Editing a nanobody against a clan AA aspartic protease

The target is a clan AA aspartic protease from a Chloroflexota bacterium.

Target sequence: MLTGRINNLQARVTVEILDSNGQSNPIEVLLDTGFDGQLSLPVFVVRQFNLGRGILRFGELADGTQVQFMSYRATVLWDGQRRQVEVIESGNDPLLGMELLLGSRVTLEVRDGGPVTITPLP

Starting nanobody, numbered sequentially along the chain: EVQLQASGGGLVQAGGSLRLSCAASRSIYAFLVTGWYRQAPGKQRELVASISLLGITNYPDSVKGRFAISRDNAENTVYLQMNSLKPEDTAVYYCNTASFRGRQFWGQGTQVTVSS

Computed backbone of the complex, before any changes:
Amino acid sequence: MLTGRINNLQARVTVEILDSNGQSNPIEVLLDTGFDGQLSLPVFVVRQFNLGRGILRFGELADGTQVQFMSYRATVLWDGQRRQVEVIESGNDPLLGMELLLGSRVTLEVRDGGPVTITPLP
Amino acid sequence: EVQLQASGGGLVQAGGSLRLSCAASRSIYAFLVTGWYRQAPGKQRELVASISLLGITNYPDSVKGRFAISRDNAENTVYLQMNSLKPEDTAVYYCNTASFRGRQFWGQGTQVTVSS
Repeated sequence: MLTGRINNLQARVTVEILDSNGQSNPIEVLLDTGFDGQLSLPVFVVRQFNLGRGILRFGELADGTQVQFMSYRATVLWDGQRRQVEVIESGNDPLLGMELLLGSRVTLEVRDGGPVTITPLP
Repeated sequence: EVQLQASGGGLVQAGGSLRLSCAASRSIYAFLVTGWYRQAPGKQRELVASISLLGITNYPDSVKGRFAISRDNAENTVYLQMNSLKPEDTAVYYCNTASFRGRQFWGQGTQVTVSS
């Protein structure tokens, strides 16, 4: 079970991310149902955790033009289990995306300080 | 749903400058890969700048050295700086972005008119 709180109308949960030394680092991430990847981290976090070599990826614009970007592999603790995830670097807010939430029940009580929980679906 | 808002167009004399903005209604995935397009009356829409999440930019020869695409630190707005504008740059300018999984989103156009 992952847990968090509503603050300033944002749902944030704590995710434990392993650095290159295998040490667990708690990071608050914004739950973003509009993000269709797994995890997004700021550049400084990616470098601080030394997540290793990037993986070259291509995004495609509407006219078929391909544009390069980088993703990284990381390990998180998800429901008490190590899980490999793909990280993209982006803005200042760490984000938790729908691809990582797949197979989960997300419960929100939408009020200031309201609980957020993420539990596996049966 | 991601909504993109392109703004900053207007009327400018040849040799002038404009800065266009493309702001997303949601924070992040809308800007993994972003392109600026333009369409003049009777012409096909054409790409004039692109920027990746890594900050890699690309331009066609027609605008290279005059146009610059950038992202702000908040990663939710992409800019197109247009310098040394020519009457041939007159068009409606659109932004397009693709999500991590390839979903496409378009902004409404903003008119740029360059007078001689």

All structures and outcomes here are computed predictions, untested by experiment.

Imagine a variant that differs from the starting nanobody only by V33P/G35R/F100L. How does its predicted affinity compare? It is far lower, and the variant cannot be placed reliably on the target. Originally, binder Val33 rests on target Leu61 and Val67, binder Phe100 meets target Phe35, Phe69 and Ile88, and binder Gly35 makes no lasting contact. Disturbing those hydrophobic patches may explain the loss.

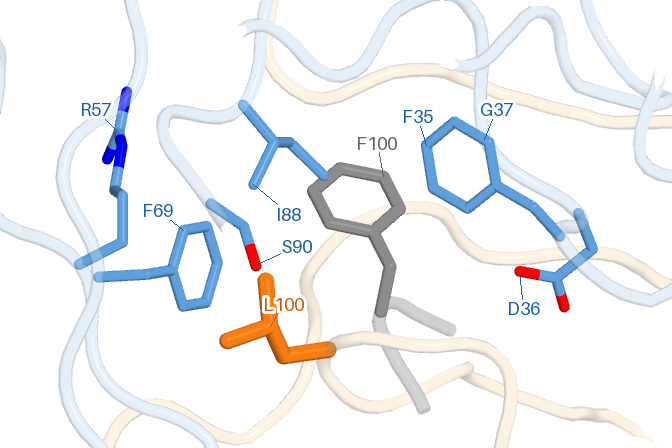
F100L, with the old side chain gray, the new one orange, and target residues including Phe35, Phe69 and Ile88 blue. Dashes in these pictures mark polar contacts in a single prediction; a bond that most other predictions lack is treated as absent in the text.

Does the L53S variant gain or lose predicted affinity? It gains, and becomes the incumbent. In the binder's CDR2, Leu53 lies against target Ser90, whereas Ser53 forms a backbone-to-backbone hydrogen bond with target Gly91. Binder Leu32 also picks up target Val67. The smaller side chain probably lets the backbones approach.

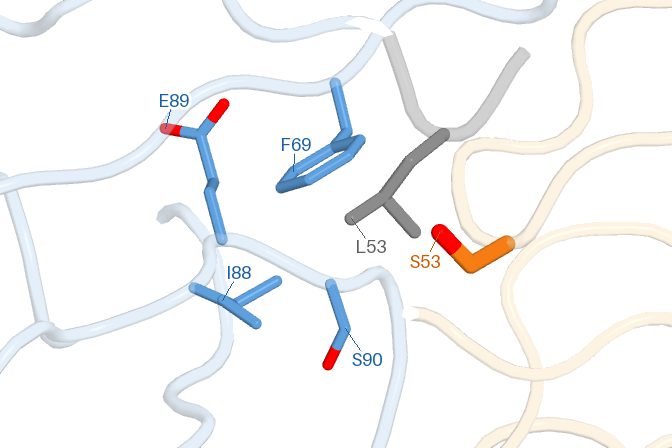
L53S beside target Ile88, Glu89 and Ser90.

Is R26K/R101K/Q104D expected to bind more tightly than the incumbent? No, far less tightly, with no dependable binding mode. In the incumbent, Arg26 touches target Gly34, Arg101 engages target Asp36 and forms a salt bridge with target Glu99, and Gln104 hydrogen-bonds to the backbone of target Glu60. The lysines conserve charge, but aspartate lacks glutamine's reach and hydrogen-bond donor, one possible cause.

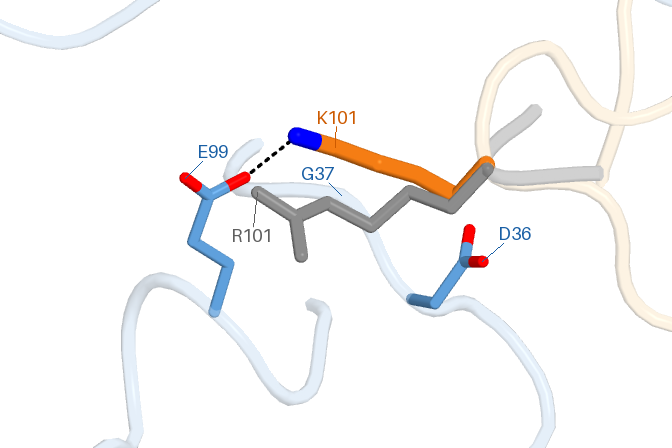
R101K near target Asp36, Gly37 and Glu99.

Suppose the incumbent carries F31Y/S99L/F100W. How does its modelled affinity compare? It is far lower, and the complex is uncertain. Before the edits, binder Phe31 grazes target Gly34 and binder Ser99 hydrogen-bonds to target Asp36. A leucine side chain cannot make that bond, and tryptophan may crowd the patch that holds binder Phe100, but these effects are not separated.

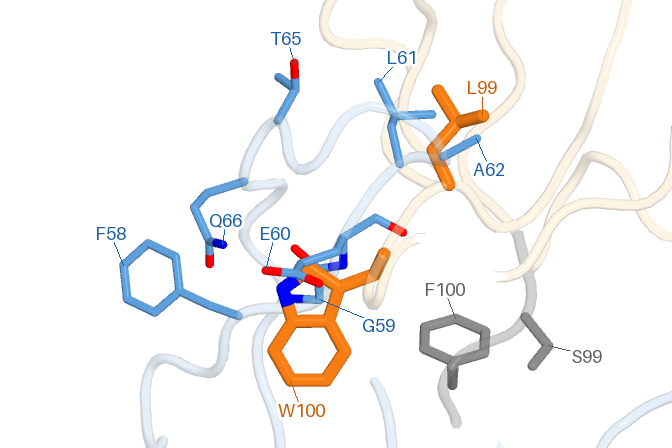
F100W and S99L laid onto the incumbent's pose, with target Glu60, Leu61 and Ala62.

Does L54H/F100W/R101N gain or lose computed affinity? It loses. Binder residue 54 trades target Ser90 for Met70. Binder Trp100 keeps target Phe69 and Ile88 but leaves Phe35 for contacts that include the acidic Asp36, Glu86 and Glu99, while binder Asn101 lacks arginine's salt bridge. The nanobody shifts, and its Leu32 loses target Gly59 and Val67, so new polar contacts apparently fail to repay the lost fit.

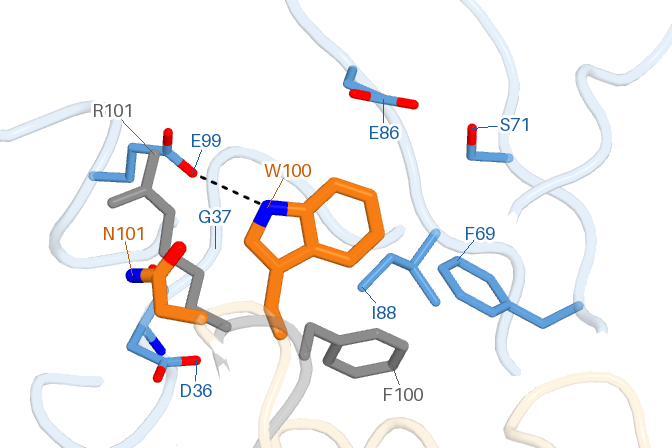
F100W and R101N among target Asp36, Phe69, Ile88 and Glu99.

Is V33L predicted to bind more tightly than the incumbent? No, less tightly. Leucine at this CDR1 position meets target Leu61 and Val67 just as valine does, but neighbouring binder Leu32 loses target Val67. The longer side chain seems to displace its neighbour without finding a new partner.

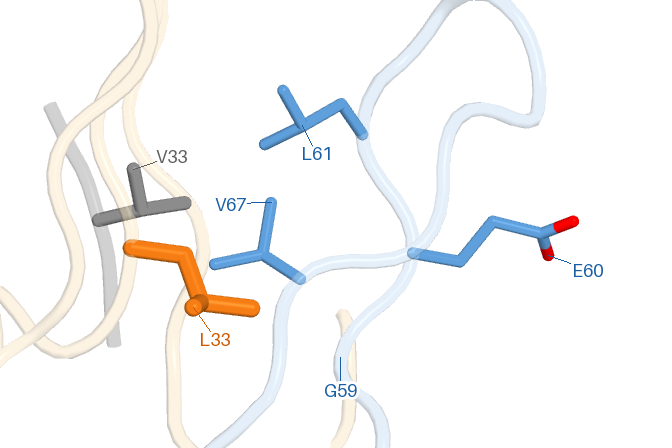
V33L beside target Leu61 and Val67.

Picture the incumbent with Y29L/V33Y/F100Q. Where does its predicted affinity stand? Far lower, with no trustworthy placement. Binder Tyr29, which leans on target Asn92, is replaced along with the hydrophobic Val33 and Phe100. Tyrosine may be too bulky at 33, and glutamine too polar for target Phe35, Phe69 and Ile88.

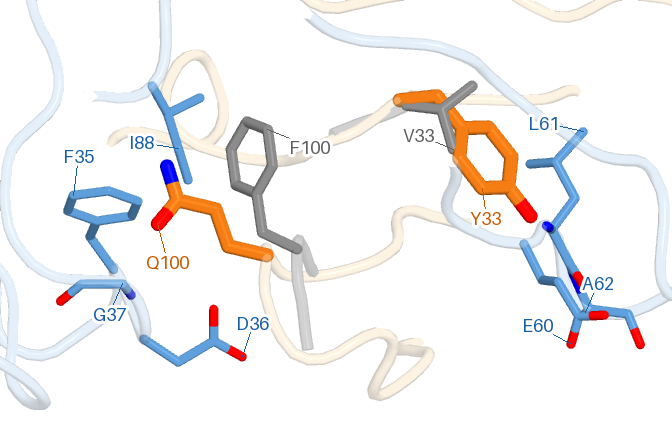
F100Q and V33Y laid onto the incumbent's pose, with target Phe35, Leu61 and Ile88.

Does Y29F/S52L/R101P gain or lose modelled affinity? It loses heavily, and no clear complex emerges. In the incumbent, Tyr29 meets target Asn92, Ser52 skims target Val67, and the backbone of Arg101 hydrogen-bonds to target Asp36. Proline restricts the backbone and has no amide hydrogen, so it could disrupt that bond, though the other edits may contribute.

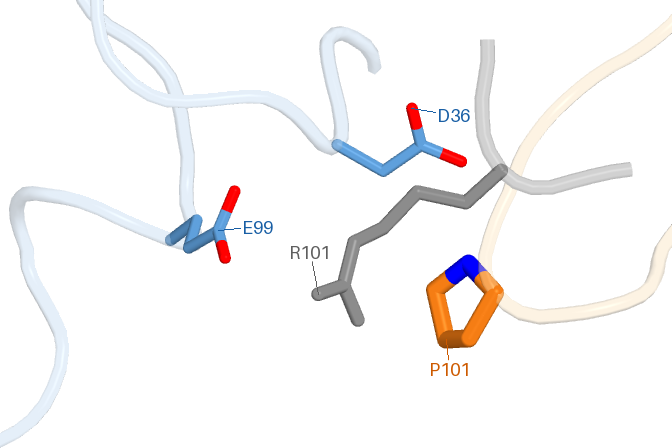
R101P laid onto the incumbent's pose, with target Asp36 and Glu99.

Is S99V expected to bind more tightly than the incumbent? No, far less tightly, and this edit alone leaves the binding mode unresolved. Ser99, in the binder's CDR3, hydrogen-bonds to target Asp36. Valine offers that carboxylate a branched hydrocarbon in place of a hydroxyl, which suggests that a small polar side chain matters here.

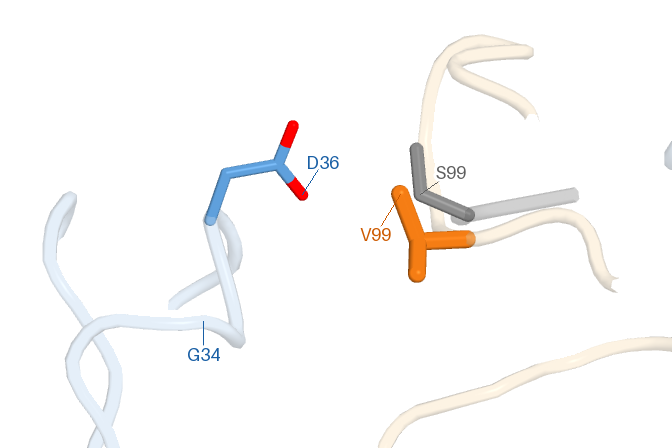
S99V near target Gly34 and Asp36.

Imagine adding only L32Y/L54F/S99G. How does predicted affinity compare? It is far lower, without a reliable complex. The incumbent's Leu32 lies against target Gly59, Val67 and Phe69, and its Leu54 against target Glu89 and Ser90. Aromatic rings may fit these sites poorly, and glycine removes the hydroxyl that serves target Asp36.

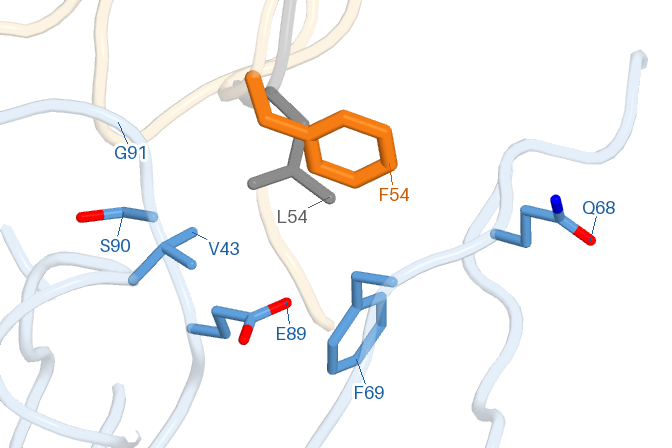
L54F laid onto the incumbent's pose, with target Phe69, Glu89 and Ser90.

Does Y29A/A30G/Q104H gain or lose predicted affinity? It gains greatly, and these edits join L53S in the incumbent. Binder Ala29 stays against target Asn92 and adds a backbone hydrogen bond to it, while binder Gly30 exchanges alanine's packing against target Phe35 for light contact with Asp32, Gly34, Phe35 and Leu95. Binder His104 preserves the contacts with target Glu60 and Ala62 and adds Leu61. New hydrogen bonds also link binder Asn73 to target Asn92, and the backbone of binder Phe100 to target Asp36. A slimmer CDR1 may seat more closely, but no edit can be credited alone.

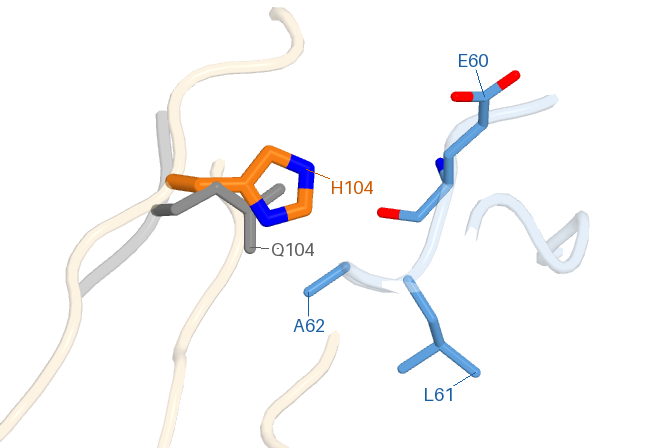
Q104H beside target Glu60, Leu61 and Ala62.

Is G30A/F31M/S99L modelled to bind more tightly than this incumbent? No, far less tightly, and its position on the target is uncertain. The edits restore a methyl at binder position 30, remove the ring resting on target Gly34, and take away the hydroxyl bonded to target Asp36. Given S99V, the last change may be enough.

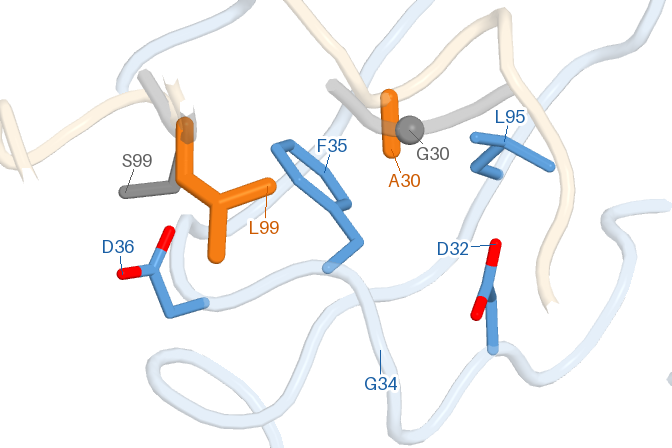
G30A and S99L with target Gly34, Phe35 and Asp36.

Consider a variant differing only by S27H/F31E/S99Y. How does its computed affinity compare? It is far lower, with no settled binding mode. The incumbent's Ser27 brushes target Asp32, and its Phe31 covers target Gly34. Glutamate may be unwelcome near this acidic loop, and tyrosine's hydroxyl probably sits too far out to replace serine's at target Asp36.

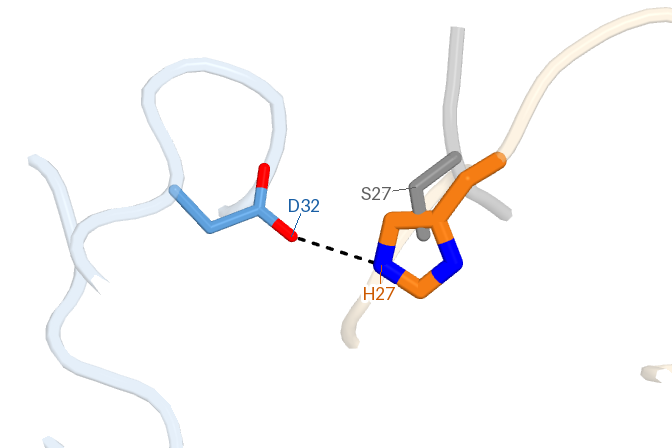
S27H near target Asp32.

Does L32F/V33T/S50R gain or lose expected affinity? It loses a great deal, and cannot be positioned with confidence. Binder Leu32, Val33 and Ser50 together cover a surface that includes target Leu61, Val67 and Phe69. Added bulk, polarity and charge plausibly suit these hydrophobic strand residues poorly.

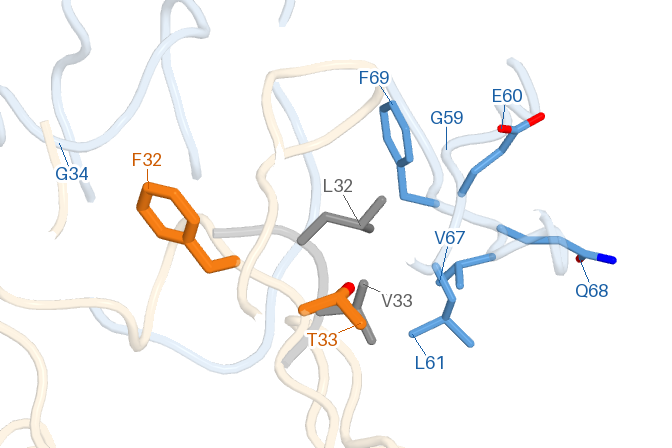
L32F and V33T laid onto the incumbent's pose, with target Leu61, Val67 and Phe69.

Is G30L predicted to bind more tightly than the incumbent? No, far less tightly. Binder Leu30 presses against target Phe35, which glycine only skims, but binder Ala29 and Asn73 lose their hydrogen bonds to target Asn92, and binder Ser53 loses its bond to target Gly91. The large side chain appears to prop the surfaces apart.

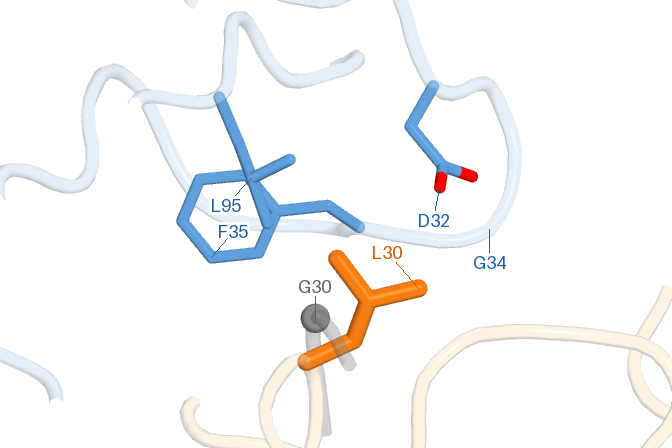
G30L among target Asp32, Gly34, Phe35 and Leu95.

Suppose the only edit is R101S. How does predicted affinity compare? It is roughly unchanged, and the incumbent stays. Binder Arg101 forms salt bridges with target Glu86 and Glu99. Serine gives these up, keeps the backbone hydrogen bond to target Asp36 and adds one from its side chain. Either that compensates, or the salt bridges contribute little.

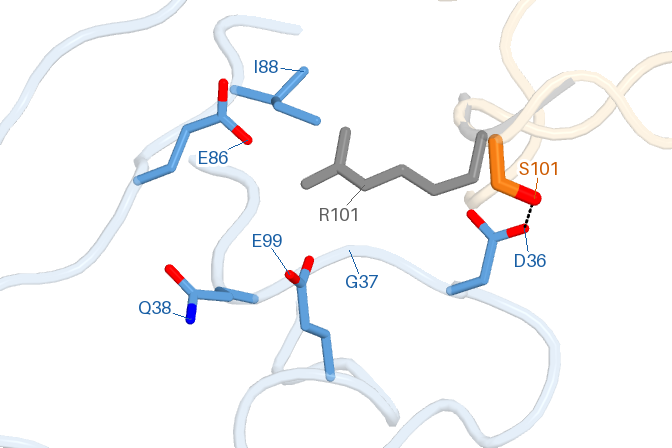
R101S with target Asp36, Glu86 and Glu99.

Does S53R/L54F/H104Y gain or lose modelled affinity? It loses sharply, leaving no dependable structure for the complex. In the incumbent, Ser53 bonds to target Gly91, Leu54 touches target Ser90, and His104 bonds to the backbone of target Glu60. Every replacement is larger and could obstruct these close approaches.

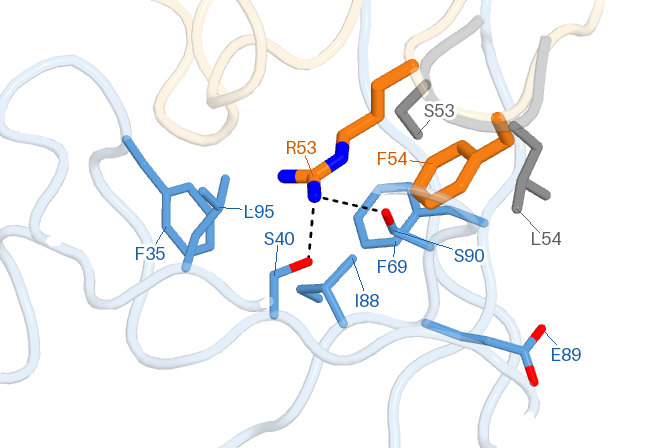
L54F and S53R near target Ile88, Glu89 and Ser90.

Is R26K/S50F/R101W expected to bind more tightly than the incumbent? No, less tightly. Binder Lys26 lacks arginine's hydrogen bond to target Thr33. Binder Phe50 keeps target Leu61 and reaches Val67, which binder Val33 loses. Binder Trp101 trades salt bridges for packing that includes target Arg57, Phe69 and Ile88, and the backbone bonds from binder positions 100 and 101 to target Asp36 disappear. The extra packing seems not to cover these losses.

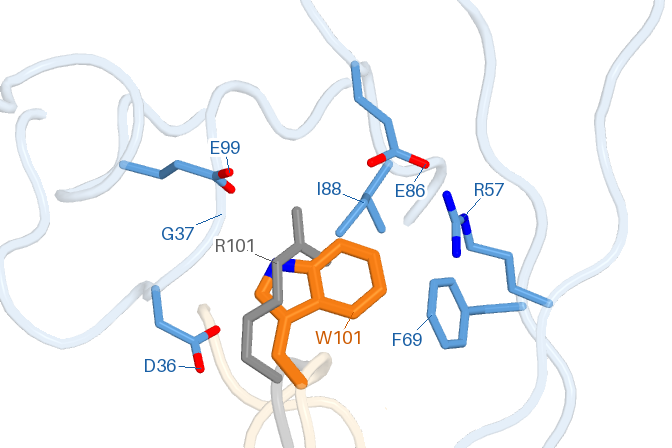
R101W among target Asp36, Arg57, Phe69 and Ile88.

Imagine the incumbent with only R101A. How does its predicted affinity compare? It is about the same, and the edit is not carried forward. Binder Ala101 keeps the packing and backbone hydrogen bond with target Asp36 but has no salt bridges. Since a methyl offers no polar replacement, the backbone contact probably matters more than the charge.

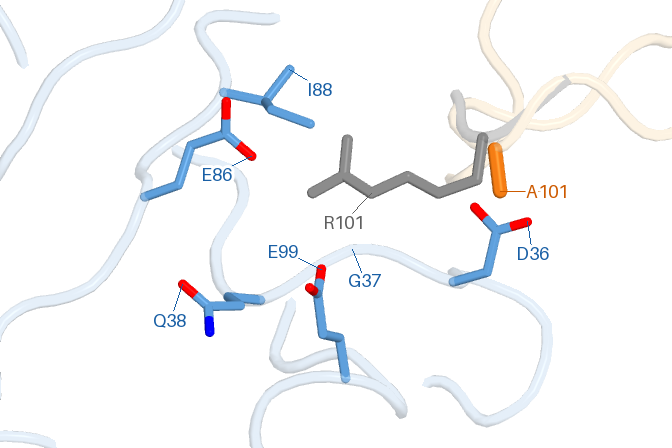
R101A with target Asp36, Glu86 and Glu99.

The best design overall carries Y29A/A30G/L53S/Q104H and is predicted to bind far more tightly than the start, with a confidently modelled interface.

Its sequence: EVQLQASGGGLVQAGGSLRLSCAASRSIAGFLVTGWYRQAPGKQRELVASISSLGITNYPDSVKGRFAISRDNAENTVYLQMNSLKPEDTAVYYCNTASFRGRHFWGQGTQVTVSS

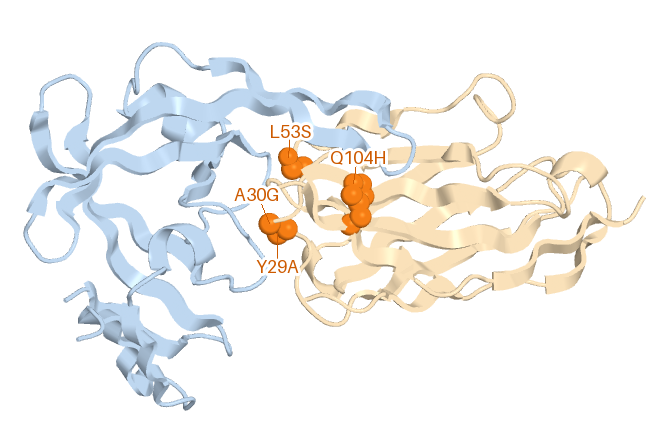
The whole final complex, with the target pale blue, the binder pale orange and side chains that differ from the start as orange spheres.

The predictions favor a binder that pairs hydrogen bonds to the target's loops with closely sized hydrophobic packing. At target Asp36, they favor the small hydroxyl of binder Ser99 and backbone bonds from binder positions 100 and 101, with arginine, serine and alanine serving similarly at 101. They favor keeping binder Phe100 against target Phe35, Phe69 and Ile88, and the aliphatic binder Leu32 and Val33 on the strand surface around target Val67.

Small residues at binder positions 29, 30 and 53 appear to allow hydrogen bonds with target Gly91 and Asn92, while binder His104 suits the stretch from target Glu60 to Ala62. The predictions argue against replacing binder Ser99, adding bulk at binder positions 30, 33 or 53, and gaining packing at the expense of backbone hydrogen bonds.